# A nanobody against the A domain of a plant P-type ATPase

The site on this target, the A domain of a land-plant P-type ATPase, mixed hydrophobic strand residues with acidic and basic side chains. A binder had to cover the greasy surface without stranding a charge.

Target sequence: MARLAPKAKILRDGKWNEKDASMLVPGDMISIKLGDIIPADARLLDGDPLKIDQSALTGESLPVTKGPGDGVYSGSTCKQGEMEAVVLATGVHTFFGKAAHLVDSINQVGHFQKVSTKR

Starting nanobody: QVQLVESGGGLVQAGGSLRLSCVVSGSVDNIIIQGWYRQAPGKQRELVAAITRNGRIYYVDSVKGRFTISKDNAKKTVYLQMNSLKPEDTADYFCNLLFLGDEPEDVWGQGTQVTVSS

Co-folded model of the target and the binder:
Amino acid sequence: MARLAPKAKILRDGKWNEKDASMLVPGDMISIKLGDIIPADARLLDGDPLKIDQSALTGESLPVTKGPGDGVYSGSTCKQGEMEAVVLATGVHTFFGKAAHLVDSINQVGHFQKVSTKR
Amino acid sequence: QVQLVESGGGLVQAGGSLRLSCVVSGSVDNIIIQGWYRQAPGKQRELVAAITRNGRIYYVDSVKGRFTISKDNAKKTVYLQMNSLKPEDTADYFCNLLFLGDEPEDVWGQGTQVTVSS
């Protein structure tokens, strides 16, 4: 049996509901928890820090800890934690759909070390 | 050419209050999120407070009950009211605006220093 459409836990009309990830738009609030495949590029806001497996997307061998203010990529897998996030980009506008480094720029070292890696 | 200009930082004794302001200059549409981040020396920048375009407000746990984020759309200004300040709140505070152009775009201010003395 093939998985046809991933689901996302979305806050709409004051209620959390599970819906097809294809319905996400930038600005939506989502909840990410253990076992989820991240449905969109998102910025983390509130919850327990996540451990994110990005190996299939970035080649990193170990899960990366992500907390409030960090970015996560569509297609990554959550291995630990539970956190609310706001959707930044979906579909062809995601990091892997475009050569943009927006998500990585949120995670960069401080402003004193603003290097060309993001721009 | 969207720019963010912070103001309101300074030196304050523990227990005191400050109000930071962030004025948005230039035209911007499709704002996804606006917020405040802070960075202490030797540490990574962390999110302090945010307002999403749907109006939901978020605070990091360490400031809940003490800080209040708000915005005045007519003045194109985002505020951070900081009460009951602690030495641990000492940091450079940055305003952030994320909007959707052809791609999501982050805009950052220059920062305003907040120093809380014991």
């Amino acid at each position: 049996m093939a998985r046809l459409a991933p689901k996302a836990k979305i806050l709409r009309d004051g209620k959390w509901n599970e819906k097809d990830a294809s319905m996400l738009v930038p600005g939506d609030m989502i909840s990410i928890k253990l076992g989820d495949i991240i449905p969109a590029d998102a910025r983390l806001l509130d919850g327990d820090p996540l451990k994110i497996d990005q190996s299939a997307l970035t080649g990193e061998s170990l899960p990366v800890t992500k907390g409030p203010g960090d970015g996560v990529y569509s297609g990554s897998t959550c291995k630990q934690g539970e956190m609310e996030a706001v959707v930044l980009a979906t579909g062809v506008h995601t990091f892997f759909g475009k050569a943009a480094h927006l998500v990585d720029s949120i995670n960069q070292v401080g402003h004193f070390q603003k290097v060309s890696t993001k721009r | 050419q969207v720019q963010l200009v912070e103001s309101g930082g300074g030196l304050v004794q523990a227990g005191g209050s400050l109000r930071l302001s962030c004025v948005v200059s230039g035209s911007v549409d499709n704002i996804i999120i606006q917020g405040w981040y802070r960075q202490a020396p030797g540490k990574q920048r962390e999110l302090v407070a945010a307002i999403t375009r749907n109006g939901r407000i978020y605070y990091v746990d360490s400031v809940k009950g003490r800080f209040t984020i708000s915005k005045d759309n007519a003045k194109k200004t985002v505020y951070l009211q900081m009460n009951s300040l602690k030495p641990e709140d000492t940091a450079d505070y940055f305003c952030n605006l994320l909007f959707l152009g052809d791609e999501p775009e982050d805009v950052w201010g220059q920062g305003t220093q907040v120093t809380v003395s014991s």

Every structure and binding effect here was predicted by computer, and none was measured. Numbering runs sequentially along each chain, without an antibody scheme. Each round's replacements were made in the binder, on the current lead, which was initially the starting nanobody.

## The CDR2 and CDR3 contacts

Round 1 tried Y58R + P104R. Binder Tyr58 in CDR2 lay against target Leu45, Asp46 and Pro68, and Pro104 in CDR3 against target Leu88 and Ala89. The model rated the variant far less likely to bind and found no reliable pose. Both arginines probably brought charge onto largely nonpolar surface.

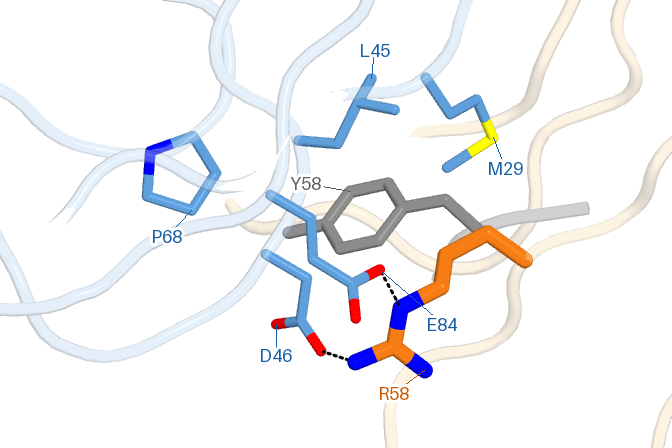
Y58R near target Leu45, Asp46 and Pro68, with the old side chain gray, the new one orange and target residues blue. Throughout, dashed lines are the polar contacts of just the one model drawn; the text goes by what most predictions agree on, which may be fewer bonds.

Round 2 combined R53K + Y58R + N96R. Binder Arg53 had hydrogen-bonded to the target's Pro26 backbone, and Asn96 to target Arg43. Predicted chances of binding fell steeply, and the placement was uncertain. Besides losing the ring at 58, the binder may have set arginine against arginine.

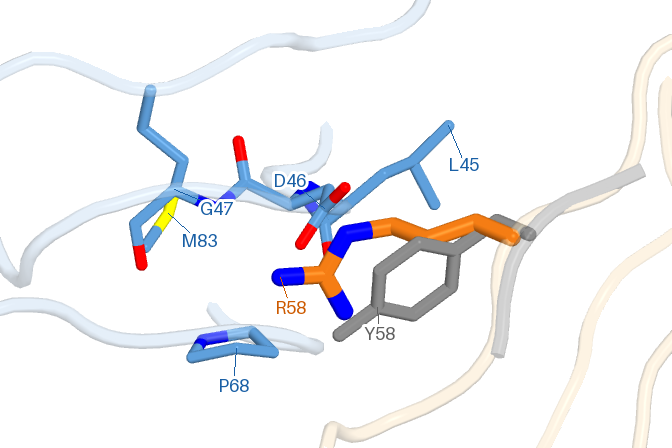
Y58R overlaid on the earlier pose, near target Leu45, Asp46 and Pro68.

In round 3, N96W + E103L + D106W changed CDR3, where Asn96 bonded to target Arg43, Asp106 formed a salt bridge with it, and Glu103 grazed target Lys98. Binding became much less likely by the model, with no dependable pose. Tryptophans were presumably poor substitutes for the polar partners of Arg43.

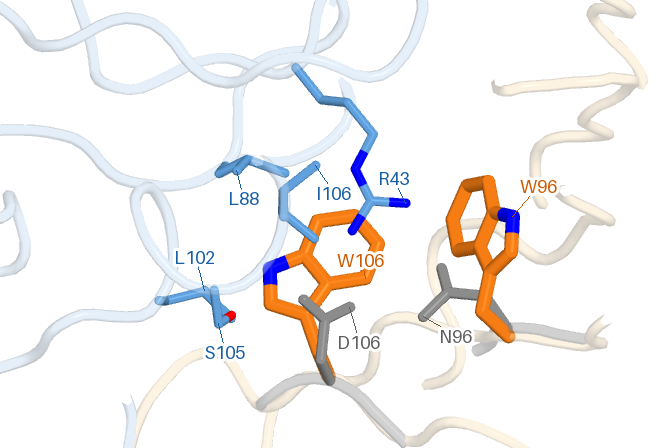
D106W and N96W overlaid on the earlier pose, near target Arg43 and Leu88.

## CDR1 and the leucine strand

Round 4 made I32H + Y58F + E103G. Binder Ile32 in CDR1 rested on target Pro26, Tyr58 covered target Leu45, and Glu103 brushed target Lys98. The model judged this less likely to bind. His32 kept the proline contact and Phe58 traded target Pro68 for Met29, while binder Arg53 lost its backbone hydrogen bond, a possible cost.

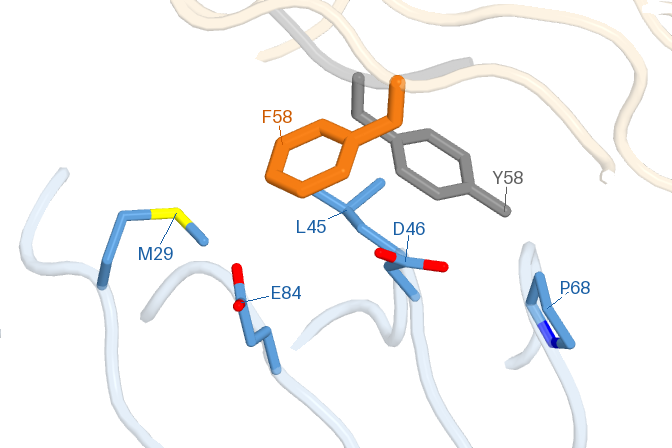
Y58F beside target Met29, Leu45, Asp46 and Pro68.

I32R + L100F, in round 5, replaced Ile32 and Leu100, both touching target Pro26. The variant was far less likely to bind, by the model, and could not be placed reliably. Larger side chains may have crowded the proline.

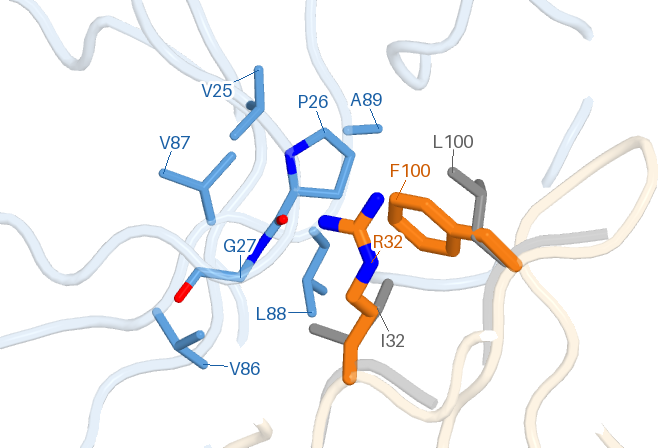
I32R and L100F overlaid on the earlier pose, around target Pro26 and Leu88.

Round 6 tested R53S + Y58N + E103G, at the binder's contacts with target Pro26, Leu45 and, faintly, Lys98. Modelled binding became much less likely, and no clear pose emerged. The shorter side chains probably left gaps.

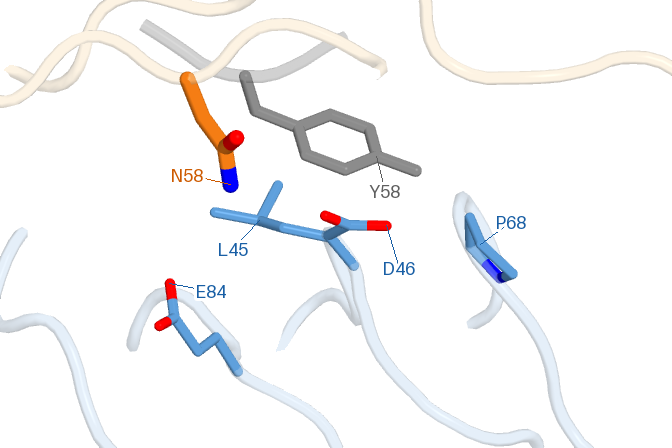
Y58N near target Leu45, Asp46 and Pro68.

Round 7 introduced I32L + Y58D + N96R, where the old residues met target Pro26, Leu45 and Arg43, respectively. The predicted likelihood of binding dropped sharply, without a settled pose. Like charges could have met at both target Asp46 and Arg43.

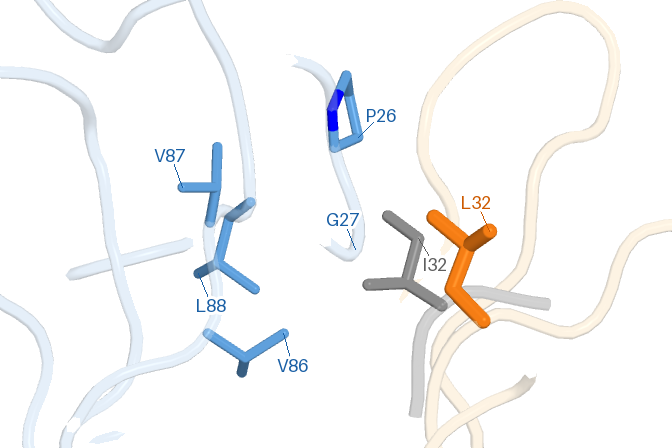
I32L overlaid on the earlier pose, near target Pro26 and Val86.

Round 8 paired Y58R + N96R, exchanging the ring over target Leu45 and the hydrogen bond to target Arg43. The model again made binding far less likely and left the pose unresolved. This pair therefore did harm even without round 2's R53K.

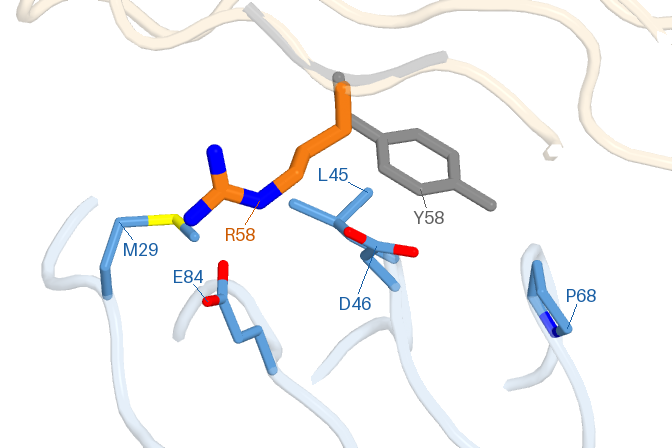
Y58R overlaid on the earlier pose, near target Leu45, Asp46 and Glu84.

Round 9 brought I33L + Y58F + E103Q. Binder Ile33 and Tyr58 shared target Leu45, and Glu103 skimmed target Lys98. This design was more likely to bind, by the model, and became the current lead. The pose shifted: Leu33 stayed on Leu45, Phe58 reached target Met29, and binder Ile32 gained target Val86, though binder Asn54 lost a hydrogen bond. Hydrophobic fit may have improved, but Y58F had also appeared in round 4 and could not take the credit alone.

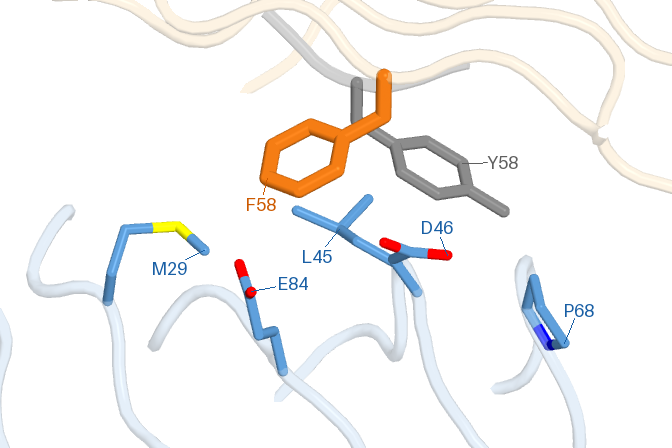
Y58F among target Met29, Leu45, Asp46 and Pro68.

## The CDR3 loop and the charged residues

In round 10, T52S + G101W altered binder Thr52, which only grazed target Met29 and Leu45, and Gly101, which had no stable partner. The model found binding far less likely. Ser52 made no lasting contact, while Trp101 leaned on target His93 and formed a backbone hydrogen bond with target Lys98. These contacts did not explain so large a decline.

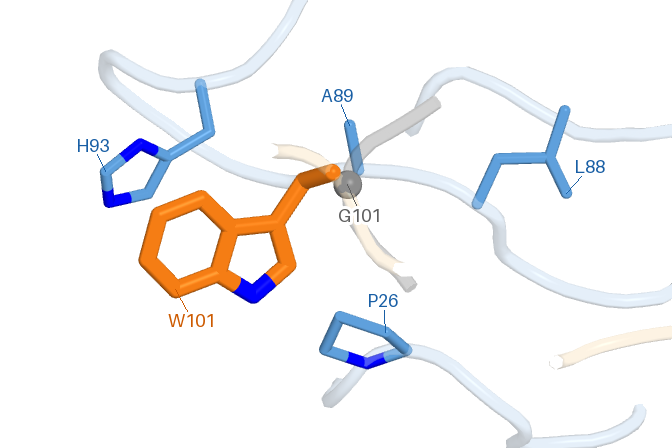
G101W near target Pro26, Leu88 and His93.

Round 11 applied D102N + D106L. Binder Asp102 had no regular contact, whereas Asp106 paired with target Arg43. By the model, the result was much less likely to bind and lacked a trustworthy pose. Leucine cannot form a salt bridge, which was the probable cause.

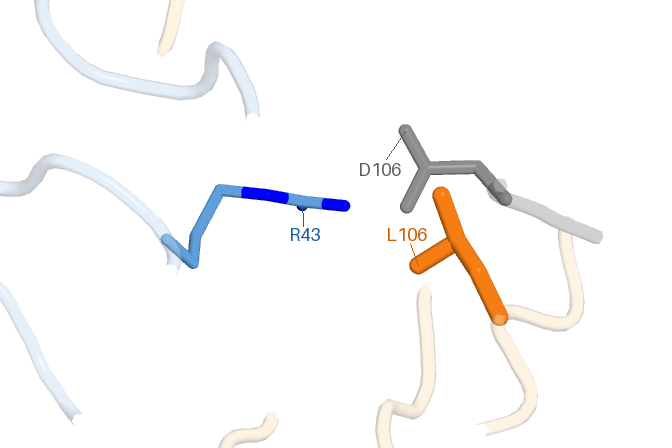
D106L overlaid on the earlier pose, beside target Arg43.

L33V + G101Y + Q103K followed in round 12. Binder Leu33 touched target Leu45, Gly101 was free, and Gln103 brushed target Lys98. Computed prospects of binding fell a long way, with no firm placement. Valine may have been too short, and the new lysine may have repelled Lys98.

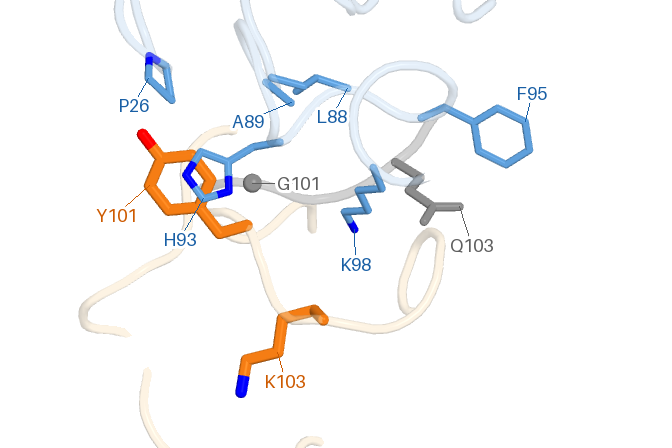
G101Y and Q103K near target His93 and Lys98.

Round 13 used L33V + F58A + D102G, changing the binder's Leu33 and Phe58, both on target Leu45, and the unengaged Asp102. The variant was rated far less likely to bind, and the model could not position it. Shrinking both hydrophobic residues probably uncovered Leu45.

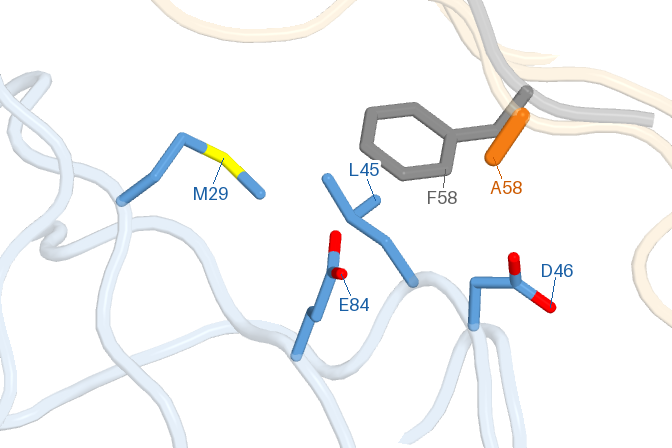
F58A near target Met29, Leu45 and Asp46.

Round 14 made R56D + L98K + D106S. Binder Arg56 and Asp106 had salt bridges to target Glu84 and Arg43, respectively, and Leu98 sat on target Leu88. Binding looked much less likely to the model, which gave no credible pose. Plausibly, acid now faced acid, Arg43 lost its counter-charge, and lysine met nonpolar surface.

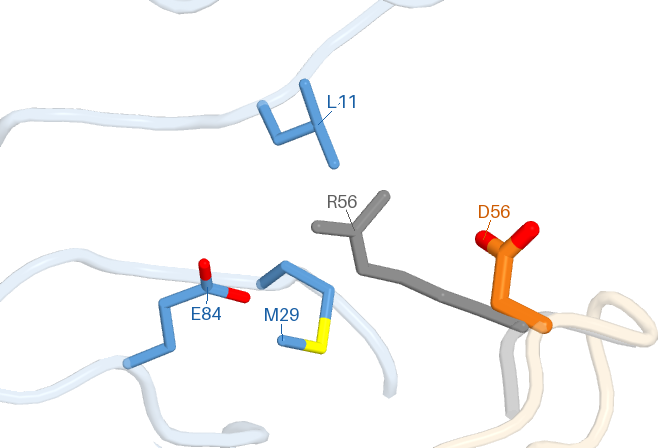
R56D overlaid on the earlier pose, near target Leu11, Met29 and Glu84.

Round 15 tried D102G + D106E, at the free Asp102 and the Asp106 that bridged to target Arg43. The model considered it more likely to bind, making it the current lead. Glu106 kept the bridge, Gly102 stayed out of contact, and binder framework residue Tyr37 gained a hydrogen bond to the target's Gly69 backbone. The longer acid may have let the binder settle better, although neither replacement was tested alone.

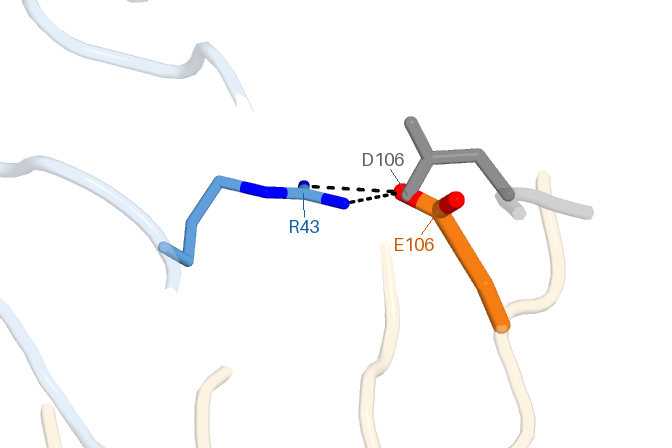
D106E beside target Arg43, with the old binder overlaid on the new pose.

## The hydrophobic patch and its rim

In round 16, I32E + L98K replaced Ile32, then on target Val86 and Leu88, and Leu98, on target Arg43 and Leu88. The predicted chance of binding plunged, and no convincing pose remained. Burying charges over this patch was probably costly.

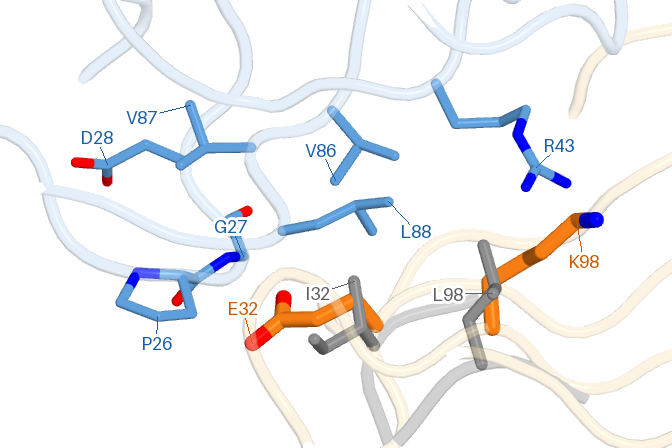
I32E and L98K overlaid on the earlier pose, near target Arg43, Val86 and Leu88.

Round 17 combined F58E + L98Q + L100F, whose original residues covered target Leu45, Leu88 and Pro26, respectively. It came out far less likely to bind in the model. Gln98 still touched Leu88 and Phe100 added target His93, but Glu58 lay close to target Asp46 and Glu84, suggesting repulsion. Binder Tyr37 also lost a hydrogen bond to target Arg43.

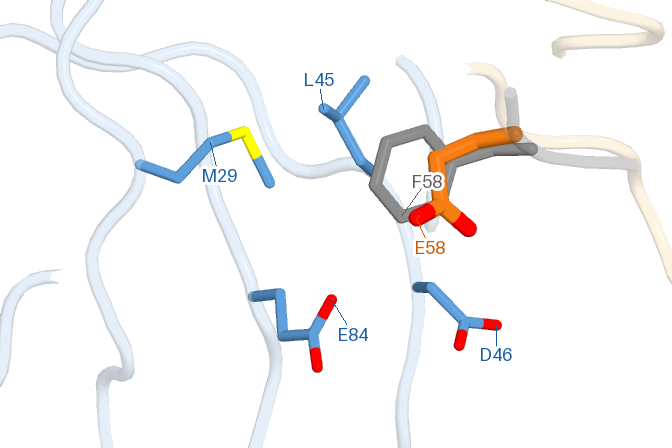
F58E near target Leu45, Asp46 and Glu84.

Round 18 tested I32F + F58W, with binder Ile32 on target Val86 and Leu88, and Phe58 on target Met29, Leu45 and Asp46. The model put binding at much lower odds. Trp58 hydrogen-bonded to the Leu45 backbone, but Phe32 moved to target Pro26 and Gly27, and binder Leu100 lost Pro26. The added bulk may have disturbed the packing.

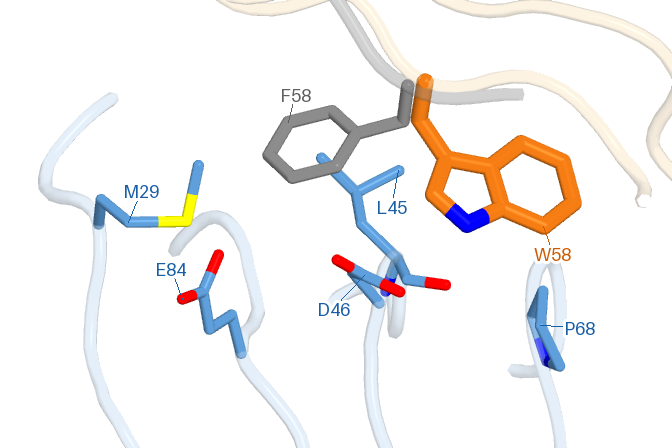
F58W beside target Leu45, Asp46 and Pro68.

Round 19 made T52V + R56Y + L100G. Binder Thr52 skimmed target Met29 and Leu45, Arg56 touched target Leu11 and Met29 and bridged to Glu84, and Leu100 rested on target Pro26. By the model, this design was more likely to bind, and it became the current lead. Val52 packed against target Met29 and Val86, while Tyr56 covered Met29 and Leu45 and hydrogen-bonded to Glu84. Gly100 nearly left Pro26, which binder Ile32 took up. Fuller nonpolar coverage probably helped, though the individual effects were not separated.

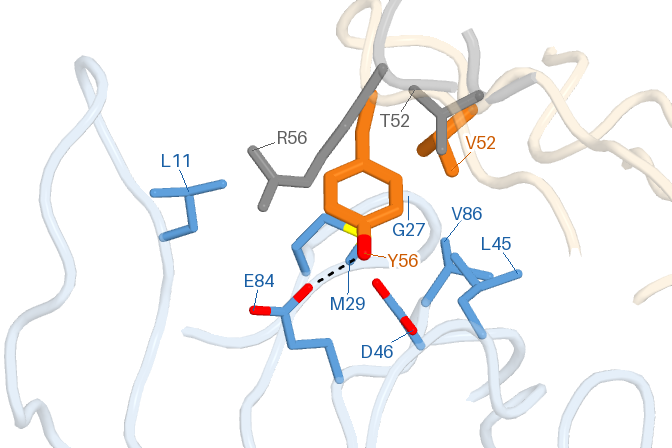
R56Y and T52V among target Met29, Leu45, Glu84 and Val86.

## The whole interface

The best design was that of round 19, carrying I33L + T52V + R56Y + Y58F + L100G + D102G + E103Q + D106E. The model rated it far more likely to bind than the start and was confident of its interface.

Final sequence: QVQLVESGGGLVQAGGSLRLSCVVSGSVDNIILQGWYRQAPGKQRELVAAIVRNGYIFYVDSVKGRFTISKDNAKKTVYLQMNSLKPEDTADYFCNLLFGGGQPEEVWGQGTQVTVSS

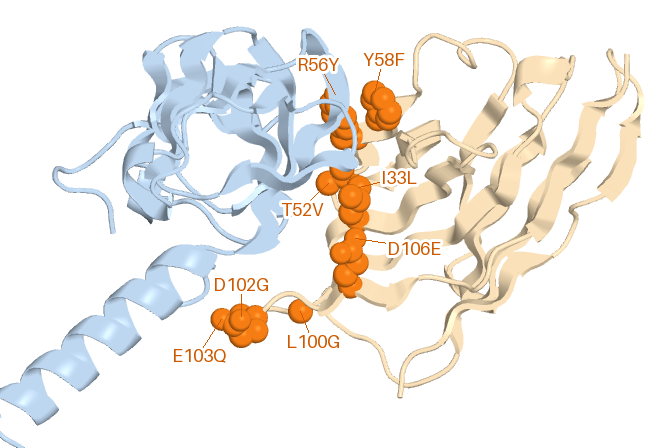
The final complex, with the target pale blue, the binder pale orange and side chains differing from the start as orange spheres.

The predictions favored moderately sized hydrophobic residues over target Pro26, Met29, Val86 and Leu88, supplied by binder Ile32, Leu33, Val52, Leu98 and Pro104. Binder Phe58 and Tyr56 laid rings over target Leu45, with Tyr56 also bonding to Glu84, and framework Leu47 covered target Pro68 and Gly69. Among the polar contacts, the model favored an acid at binder position 106 facing target Arg43, supported by Tyr37. Binder Arg53 held the Pro26 backbone, and Gln103 hydrogen-bonded to target His93 and Lys98.

Mostly on the evidence of combined replacements, the predictions argued against charge or extra bulk at binder position 32, and against charged or small residues at 58. They also disfavored polar residues at 98, arginine at 96, large rings at 100 or 101, and loss of the acid at 106.